The target is BRICHOS domain-containing protein 5 from Elasmobranchii, possibly just one domain of it.

Target sequence: MVSQSAVVNKEEDLVTFHIMDRNHTAVVLFDSKNGLVCYQPGGGNICLVRKMLAADQKNIHTVITAQKHKLLLPRNETQFSREYLGILSRKKVDPLTLGDHIDRLCNHTSIYWLQKSNRPAQQRLIYFCIDICFPNNVCVSVCFYYLPD

Starting binder sequence: MKKTEKEEEIEFAIELLREFLEAGFPIYIDSEFADAISGYEGFRKLIKKYKNNFIFRDENGEISIYLRDYPPQ

All structures and changes in binding described here are computational predictions, not experimental observations.

What do Phe12Lys and Tyr28Lys do to the starting binder?

The variant ranks worse, so the starting design remains the reference, the best so far. In the binder's first helix, Phe12 rests against the target's Ile87, Arg90, Tyr112 and Tyr146, whereas lysine only grazes that patch. In the first strand, Tyr28 packs against target Tyr127 and pairs with its backbone, and lysine loses both interactions. Flexible, charged side chains probably replace these rings poorly.

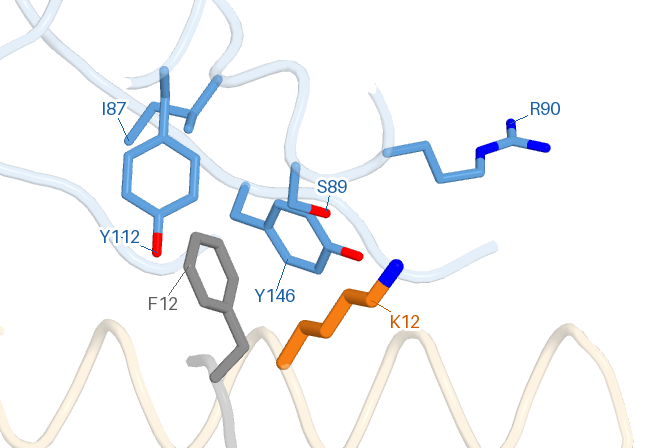
Phe12Lys near target Ile87, Arg90, Tyr112 and Tyr146, with the old side chain gray, the new one orange and target residues blue. Here and below, any dashes link polar atoms that lie close in one sampled model; the text counts only contacts that most of the models share.

How does the binder fare with Phe20Leu and Ile29Thr?

It ranks better and becomes the reference. Leu20, in the first helix, keeps phenylalanine's contacts with target Pro41 and Phe128 and adds Tyr127. In the strand, Ile29 lies against target Ile126, while threonine lies against Leu125 and hydrogen bonds to the Arg124 backbone. That polar link may suit the exposed target backbone, though either mutation could account for the gain.

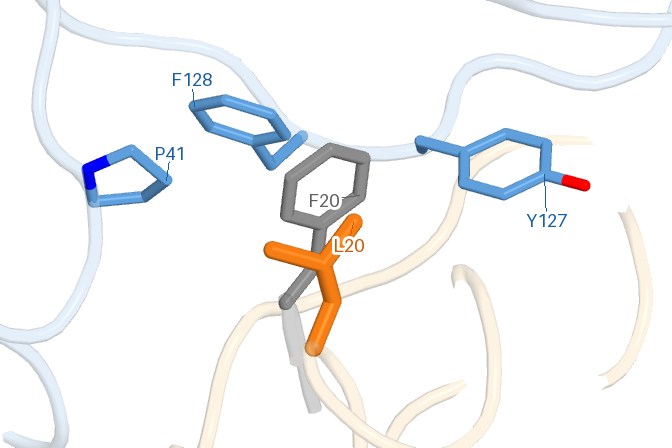
Phe20Leu beside target Pro41, Tyr127 and Phe128.

What follows from Phe12Met with Pro26Val?

This pair ranks worse and is dropped. Met12 meets target Ser89 instead of Arg90, Tyr112 and Tyr146, and the loop residue at binder position 26 gives up its packing against target His24. The binder shifts, and its Glu8 loses a salt bridge to target Arg90. Losing a flat ring or a rigid proline could each unsettle the fit.

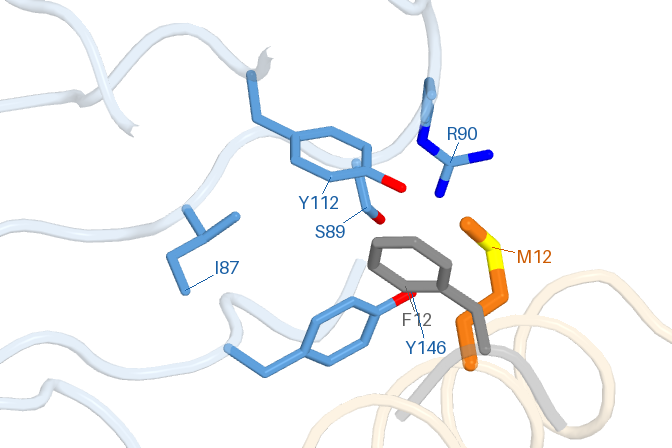
Phe12Met with target Ser89, Arg90, Tyr112 and Tyr146.

Where do Glu5Lys and Ile27Val leave the design?

The design ranks better, and both mutations carry forward. Reversing the charge at position 5, in the first helix, trades a salt bridge with target Arg90 for one with Asp149. In the strand, the smaller Val27 contacts target Ile126 rather than Tyr127. Binder Leu16 also reaches Ile126, and binder Gly24 gains a backbone hydrogen bond to target His24, suggesting a snugger fit.

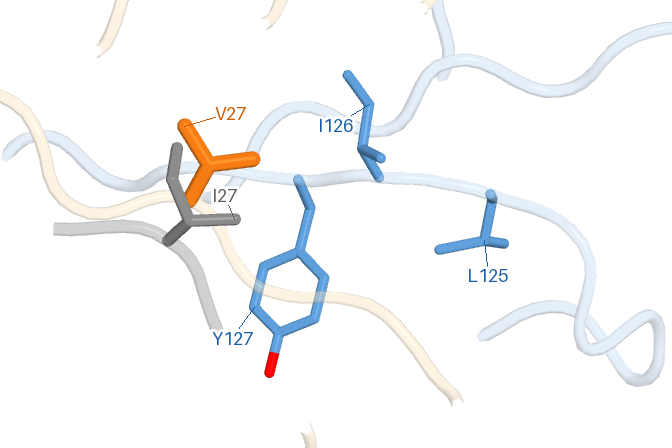
Ile27Val next to target Leu125, Ile126 and Tyr127.

What happens with Lys5His and Gly24Tyr?

The result ranks far worse, with no reliable placement on the target, and the reference stands. Histidine, usually neutral, is unlikely to keep Lys5's salt bridge to target Asp149. Gly24 sits in the loop bonded to target His24, where a backbone shape that favors glycine may be needed. Both explanations are inferences from the reference.

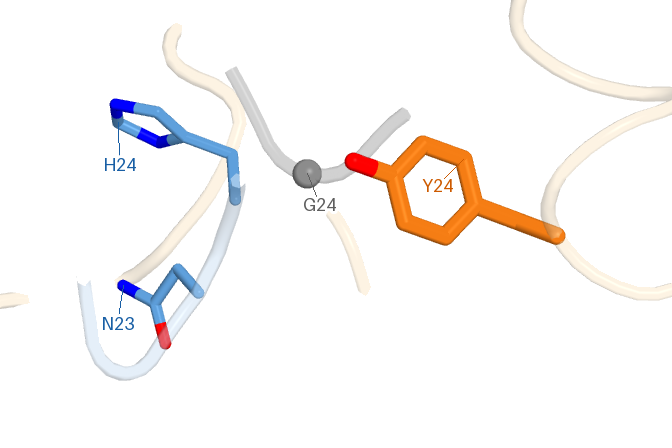
Gly24Tyr by target Asn23 and His24, with the variant overlaid on the earlier pose.

How do Glu19Lys, Glu32Asp and Glu62Trp compare with the reference?

Together they rank about the same and are not kept. Position 19, in the first helix, only brushes target Asn45 with either charge. In the second helix, Asp32 settles against target Arg124, where glutamate merely skims Gln123. Trp62, in the third strand, forfeits a hydrogen bond to target Tyr127. These contacts may be peripheral, or their effects may cancel.

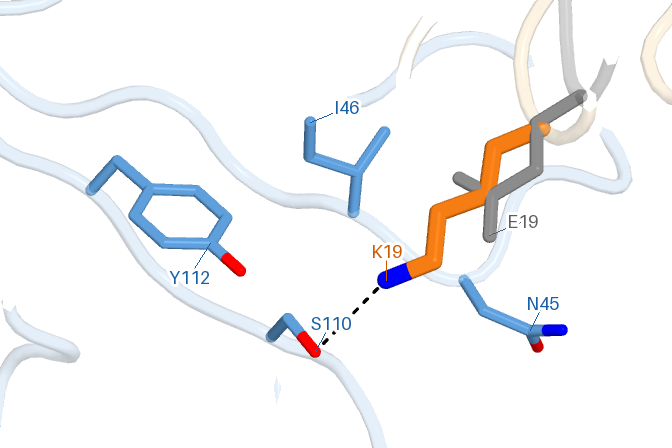
Glu19Lys near target Asn45, Ile46, Ser110 and Tyr112.

What is the effect of Ala13Arg and Phe25Tyr?

The binder ranks far worse, so neither stays. Position 13 still touches target Tyr146. In the loop, Tyr25 retains packing against target His24, Pro41 and Phe128 and adds hydrogen bonds to the Thr25 and Gly42 backbones. However, binder Glu9, Phe12 and Leu16 lose their respective contacts with target Pro148, Arg90 and Ile126. The added bulk may displace the first helix.

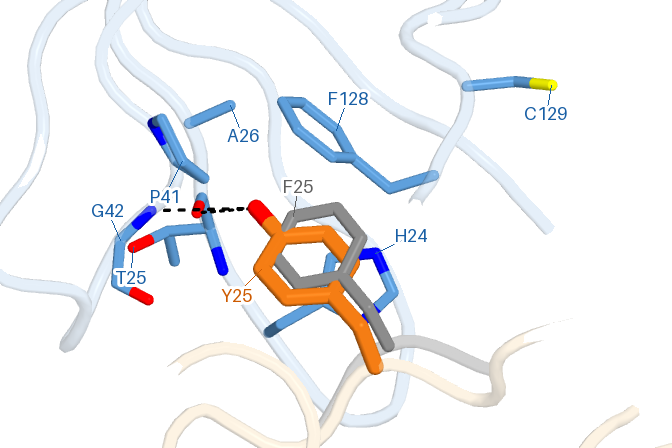
Phe25Tyr among target His24, Thr25, Pro41, Gly42 and Phe128.

What comes of combining Ala23Glu, Glu32Tyr and Phe33Tyr?

This combination ranks far worse and is discarded. At the end of the first helix, Glu23 turns alanine's faint contacts into hydrogen bonds with target Gly43 and Asn45. In the second helix, Tyr32 finds no lasting partner, and Tyr33 moves from target Ile126 toward Arg124. Binder Leu16 also leaves Ile126, and Ala13 leaves Tyr146, so lost hydrophobic packing may outweigh the new bonds.

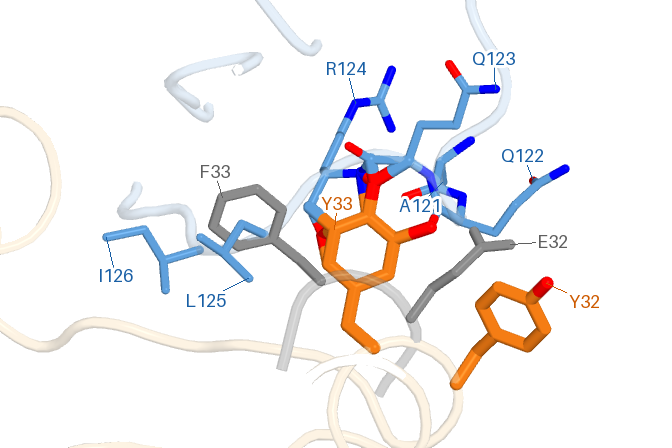
Phe33Tyr and Glu32Tyr along target Gln123 to Ile126, with the old binder overlaid on the new pose.

How does a step with Glu8Asp and Tyr28Phe turn out?

The ranking is essentially unchanged, and so is the reference. The shorter Asp8, in the first helix, loses the salt bridge to target Arg90. Phe28 preserves both packing and backbone pairing with target Tyr127, suggesting that the hydroxyl is dispensable. New hydrogen bonds from binder Glu9 and Asp30 to the target backbone may offset the lost bridge.

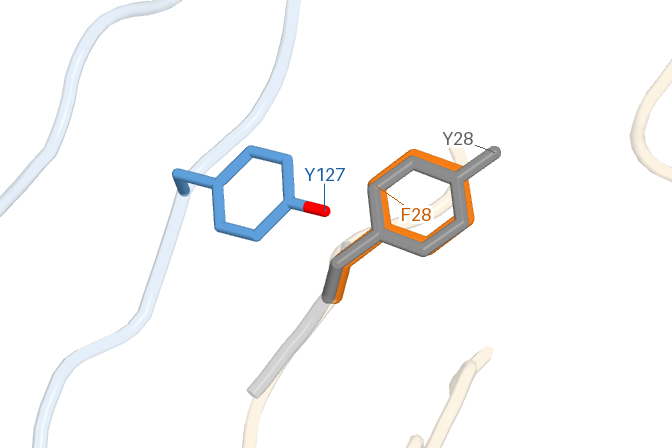
Tyr28Phe against target Tyr127.

What if the binder takes Phe12Leu and Phe33Leu?

It ranks far worse, and both phenylalanines stay. Leu12 holds target Tyr146 and gains Ser89 but releases Arg90 and Tyr112, and binder Glu8 loses its salt bridge. Leu33 actually widens its contacts, adding target Arg124 and Pro148 to Leu125 and Ile126. As with lysine and methionine, position 12 seems to miss its ring, though the mutations cannot be separated.

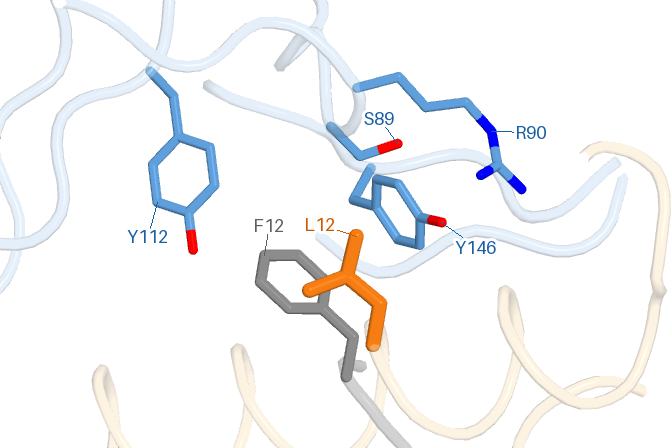
Phe12Leu facing target Ser89, Arg90, Tyr112 and Tyr146.

What do Leu20Val, Asp30Glu and Phe33Met bring?

The variant ranks far worse, lacks a dependable bound position and is set aside. In the reference, Leu20 contacts target Phe128, Phe33 covers Leu125 and Ile126, and the loop residue Asp30 lightly touches Gln123 to Leu125. A shorter valine and a more flexible methionine could loosen separate hydrophobic anchors, but no new contacts are available to check this.

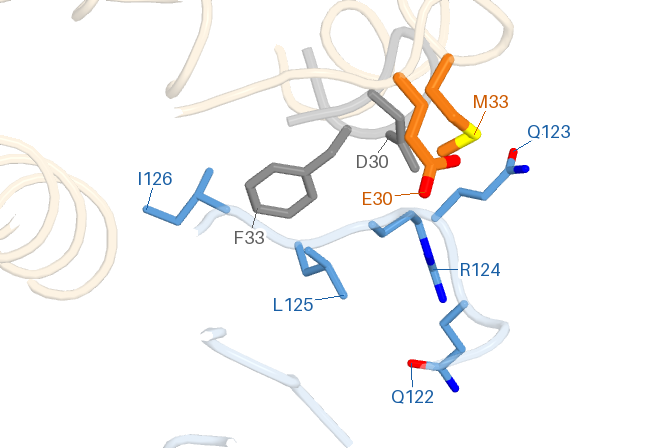
Phe33Met and Asp30Glu by target Gln122 to Ile126, with the variant superimposed on the earlier pose.

Where does the binder stand with Leu20Trp, Val27Trp and Tyr28Arg?

It ranks far worse, with its placement uncertain, and the reference holds. Tryptophans may be too large for the spaces that Leu20 and Val27 fill against target Phe128 and Ile126. Arg28, like the earlier lysine, removes the aromatic partner of target Tyr127.

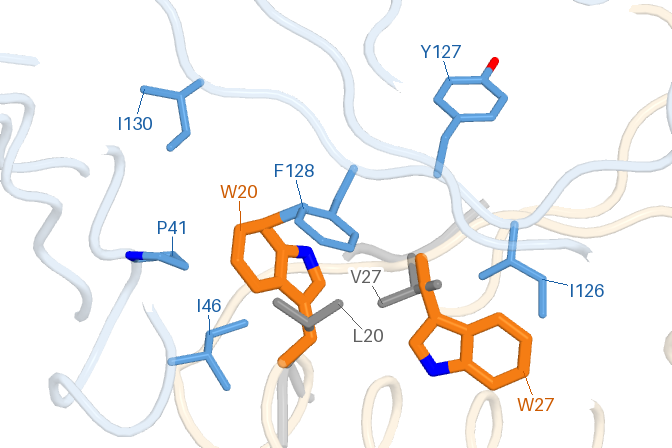
Leu20Trp and Val27Trp near target Pro41, Ile126, Tyr127 and Phe128.

What about Leu16Met, Gly24Leu and Phe33Leu?

The trio ranks far worse and is not adopted, as no trustworthy complex emerges. Leu16 and Phe33 both meet target Ile126 in the reference, so that patch is altered from two sides. Replacing Gly24 again coincides with an uncertain pose, consistent with a loop that needs glycine, although this does not prove it.

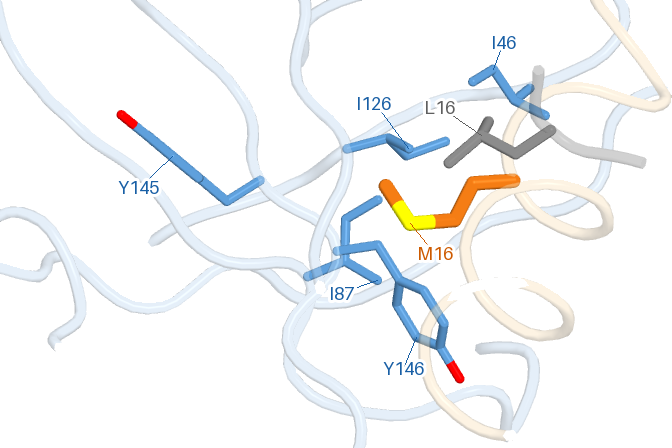
Leu16Met near target Ile87, Ile126 and Tyr146, with the variant placed on the earlier pose.

How do Glu8Lys and Thr29Val affect the design?

They leave it ranking far worse, so it keeps glutamate and threonine. Lys8 replaces the salt bridge to target Arg90 with a glancing contact between like charges. Val29 still packs against target Ile126 but lacks the hydroxyl for threonine's hydrogen bond, which in this reference goes to the Leu125 backbone. Since Asp8 is tolerated without the bridge, charge reversal or the missing hydroxyl seems the likelier cause.

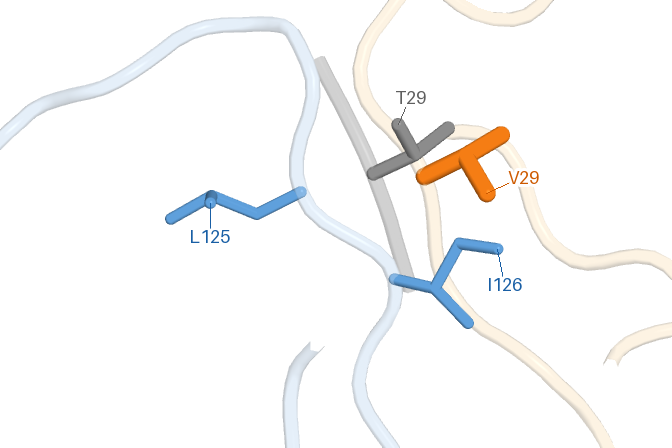
Thr29Val beside target Leu125 and Ile126.

What results from Glu9Asp, Ala23Asn and Tyr70Phe?

This design ranks better and takes over as the reference. Glu9, in the first helix, simply packs against target Tyr146 and Pro148. Asp9 keeps Pro148, forms a salt bridge with Arg90, and hydrogen bonds to Tyr146 and the Asp149 backbone, despite Asp149's like charge. Binder Asn23 packs against target Gly42, while Phe70, in the tail, maintains contact with the target's Asn23. Asp9's polar network is a plausible source of the gain, but is not tested alone.

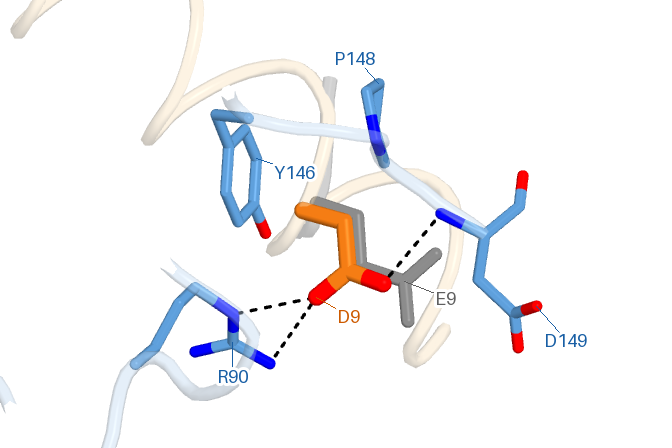
Glu9Asp among target Arg90, Tyr146, Pro148 and Asp149.

How does the new reference respond to Leu16Ile and Phe70Met?

The variant ranks far worse and goes no further. Ile16 leaves target Ile126 and only skims Ile46, while Met70 scarcely reaches target Asn23. Binder Ile10 and Ala13 also lose target Pro148 and Tyr146, respectively. Isoleucine branches closer to the backbone than leucine, which may change how the helix sits.

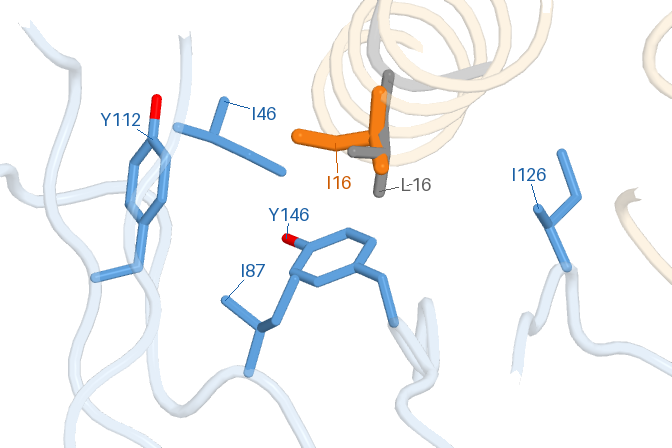
Leu16Ile with target Ile46, Ile87, Ile126 and Tyr146.

What changes with Glu8Phe and Leu16Pro?

The binder ranks far worse, leaving the reference in place. Phe8 gives up the salt bridge to target Arg90 without finding a stable contact, and Pro16 meets Tyr146 instead of Ile126. Binder Lys5 and Asp9 lose their salt bridges too. Proline cannot donate a backbone hydrogen bond and may distort the helix that carries all these residues.

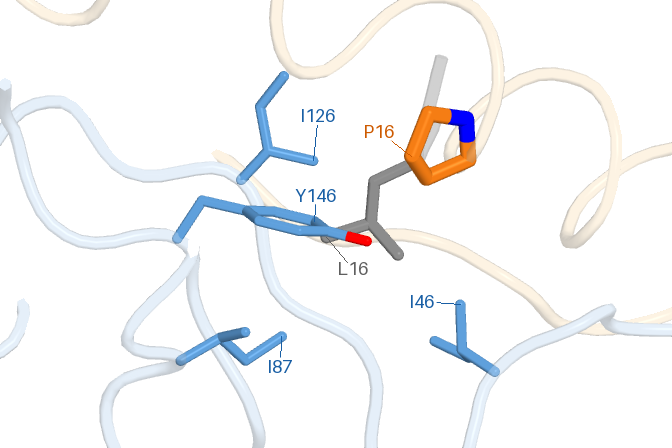
Leu16Pro near target Ile46, Ile87, Ile126 and Tyr146.

What do Glu19Val and Leu20Ile do?

They rank worse and are not retained. Val19 packs against target Ile46 more fully than glutamate, and Ile20 keeps Phe128. Farther along the helix, binder Asp9 loses its bond to the target Asp149 backbone, and Ile10 loses Pro148. The local contacts do not explain the drop, though valine and isoleucine are generally less favorable in helices.

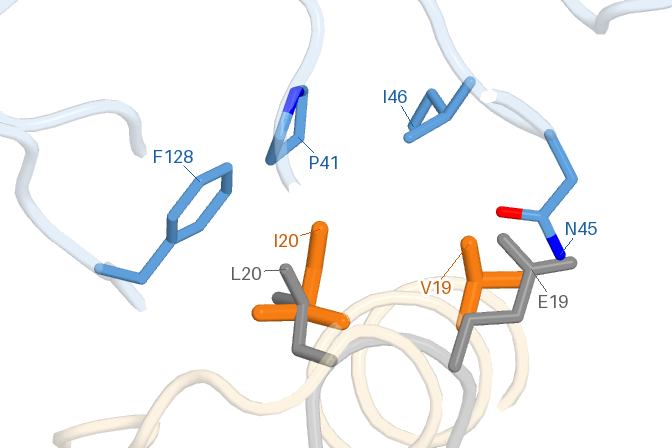
Leu20Ile and Glu19Val by target Pro41, Asn45, Ile46 and Phe128.

The best design overall carries Glu5Lys, Glu9Asp, Phe20Leu, Ala23Asn, Ile27Val, Ile29Thr and Tyr70Phe. It ranks far better than the start, and its interface is predicted with confidence.

Final binder sequence: MKKTKKEEDIEFAIELLRELLENGFPVYTDSEFADAISGYEGFRKLIKKYKNNFIFRDENGEISIYLRDFPPQ

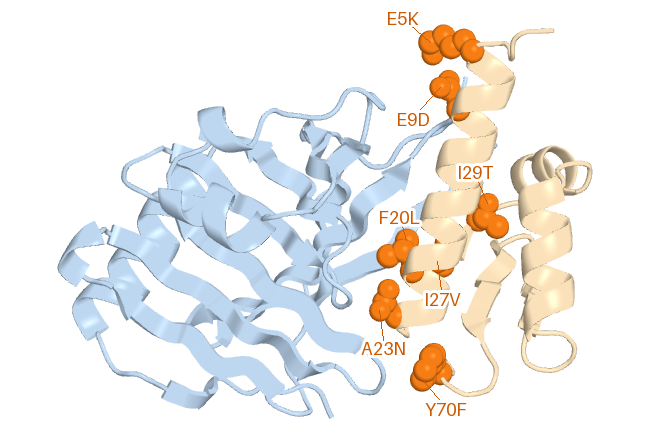
The final complex, with the target pale blue, the binder pale orange and side chains that differ from the start as orange spheres.

What does this target want from a binder?

The predictions favor a helix and strand that together cover its hydrophobic surface, although every step combines mutations, so individual preferences are inferred. The binder's helix does best with Phe12 against target Arg90, Tyr112 and Tyr146, a small Ala13, and leucines at 16 and 20 against Ile126 and Phe128. Binder Lys5 complements target Asp149, while acidic residues at 8 and 9 complement Arg90.

In the binder's loop and strand, the predictions favor Gly24, Phe25, a compact Val27, an aromatic residue at 28 beside target Tyr127, and Thr29 bonded to the target backbone. Binder Phe33 completes the packing on target Leu125 and Ile126. They disfavor designs that remove the rings at 12, 28 or 33, replace Leu16 or Gly24, add bulk at 13 or 27, or put a positive charge at 8. Extra hydrogen bonds do not appear to compensate for disturbed hydrophobic packing.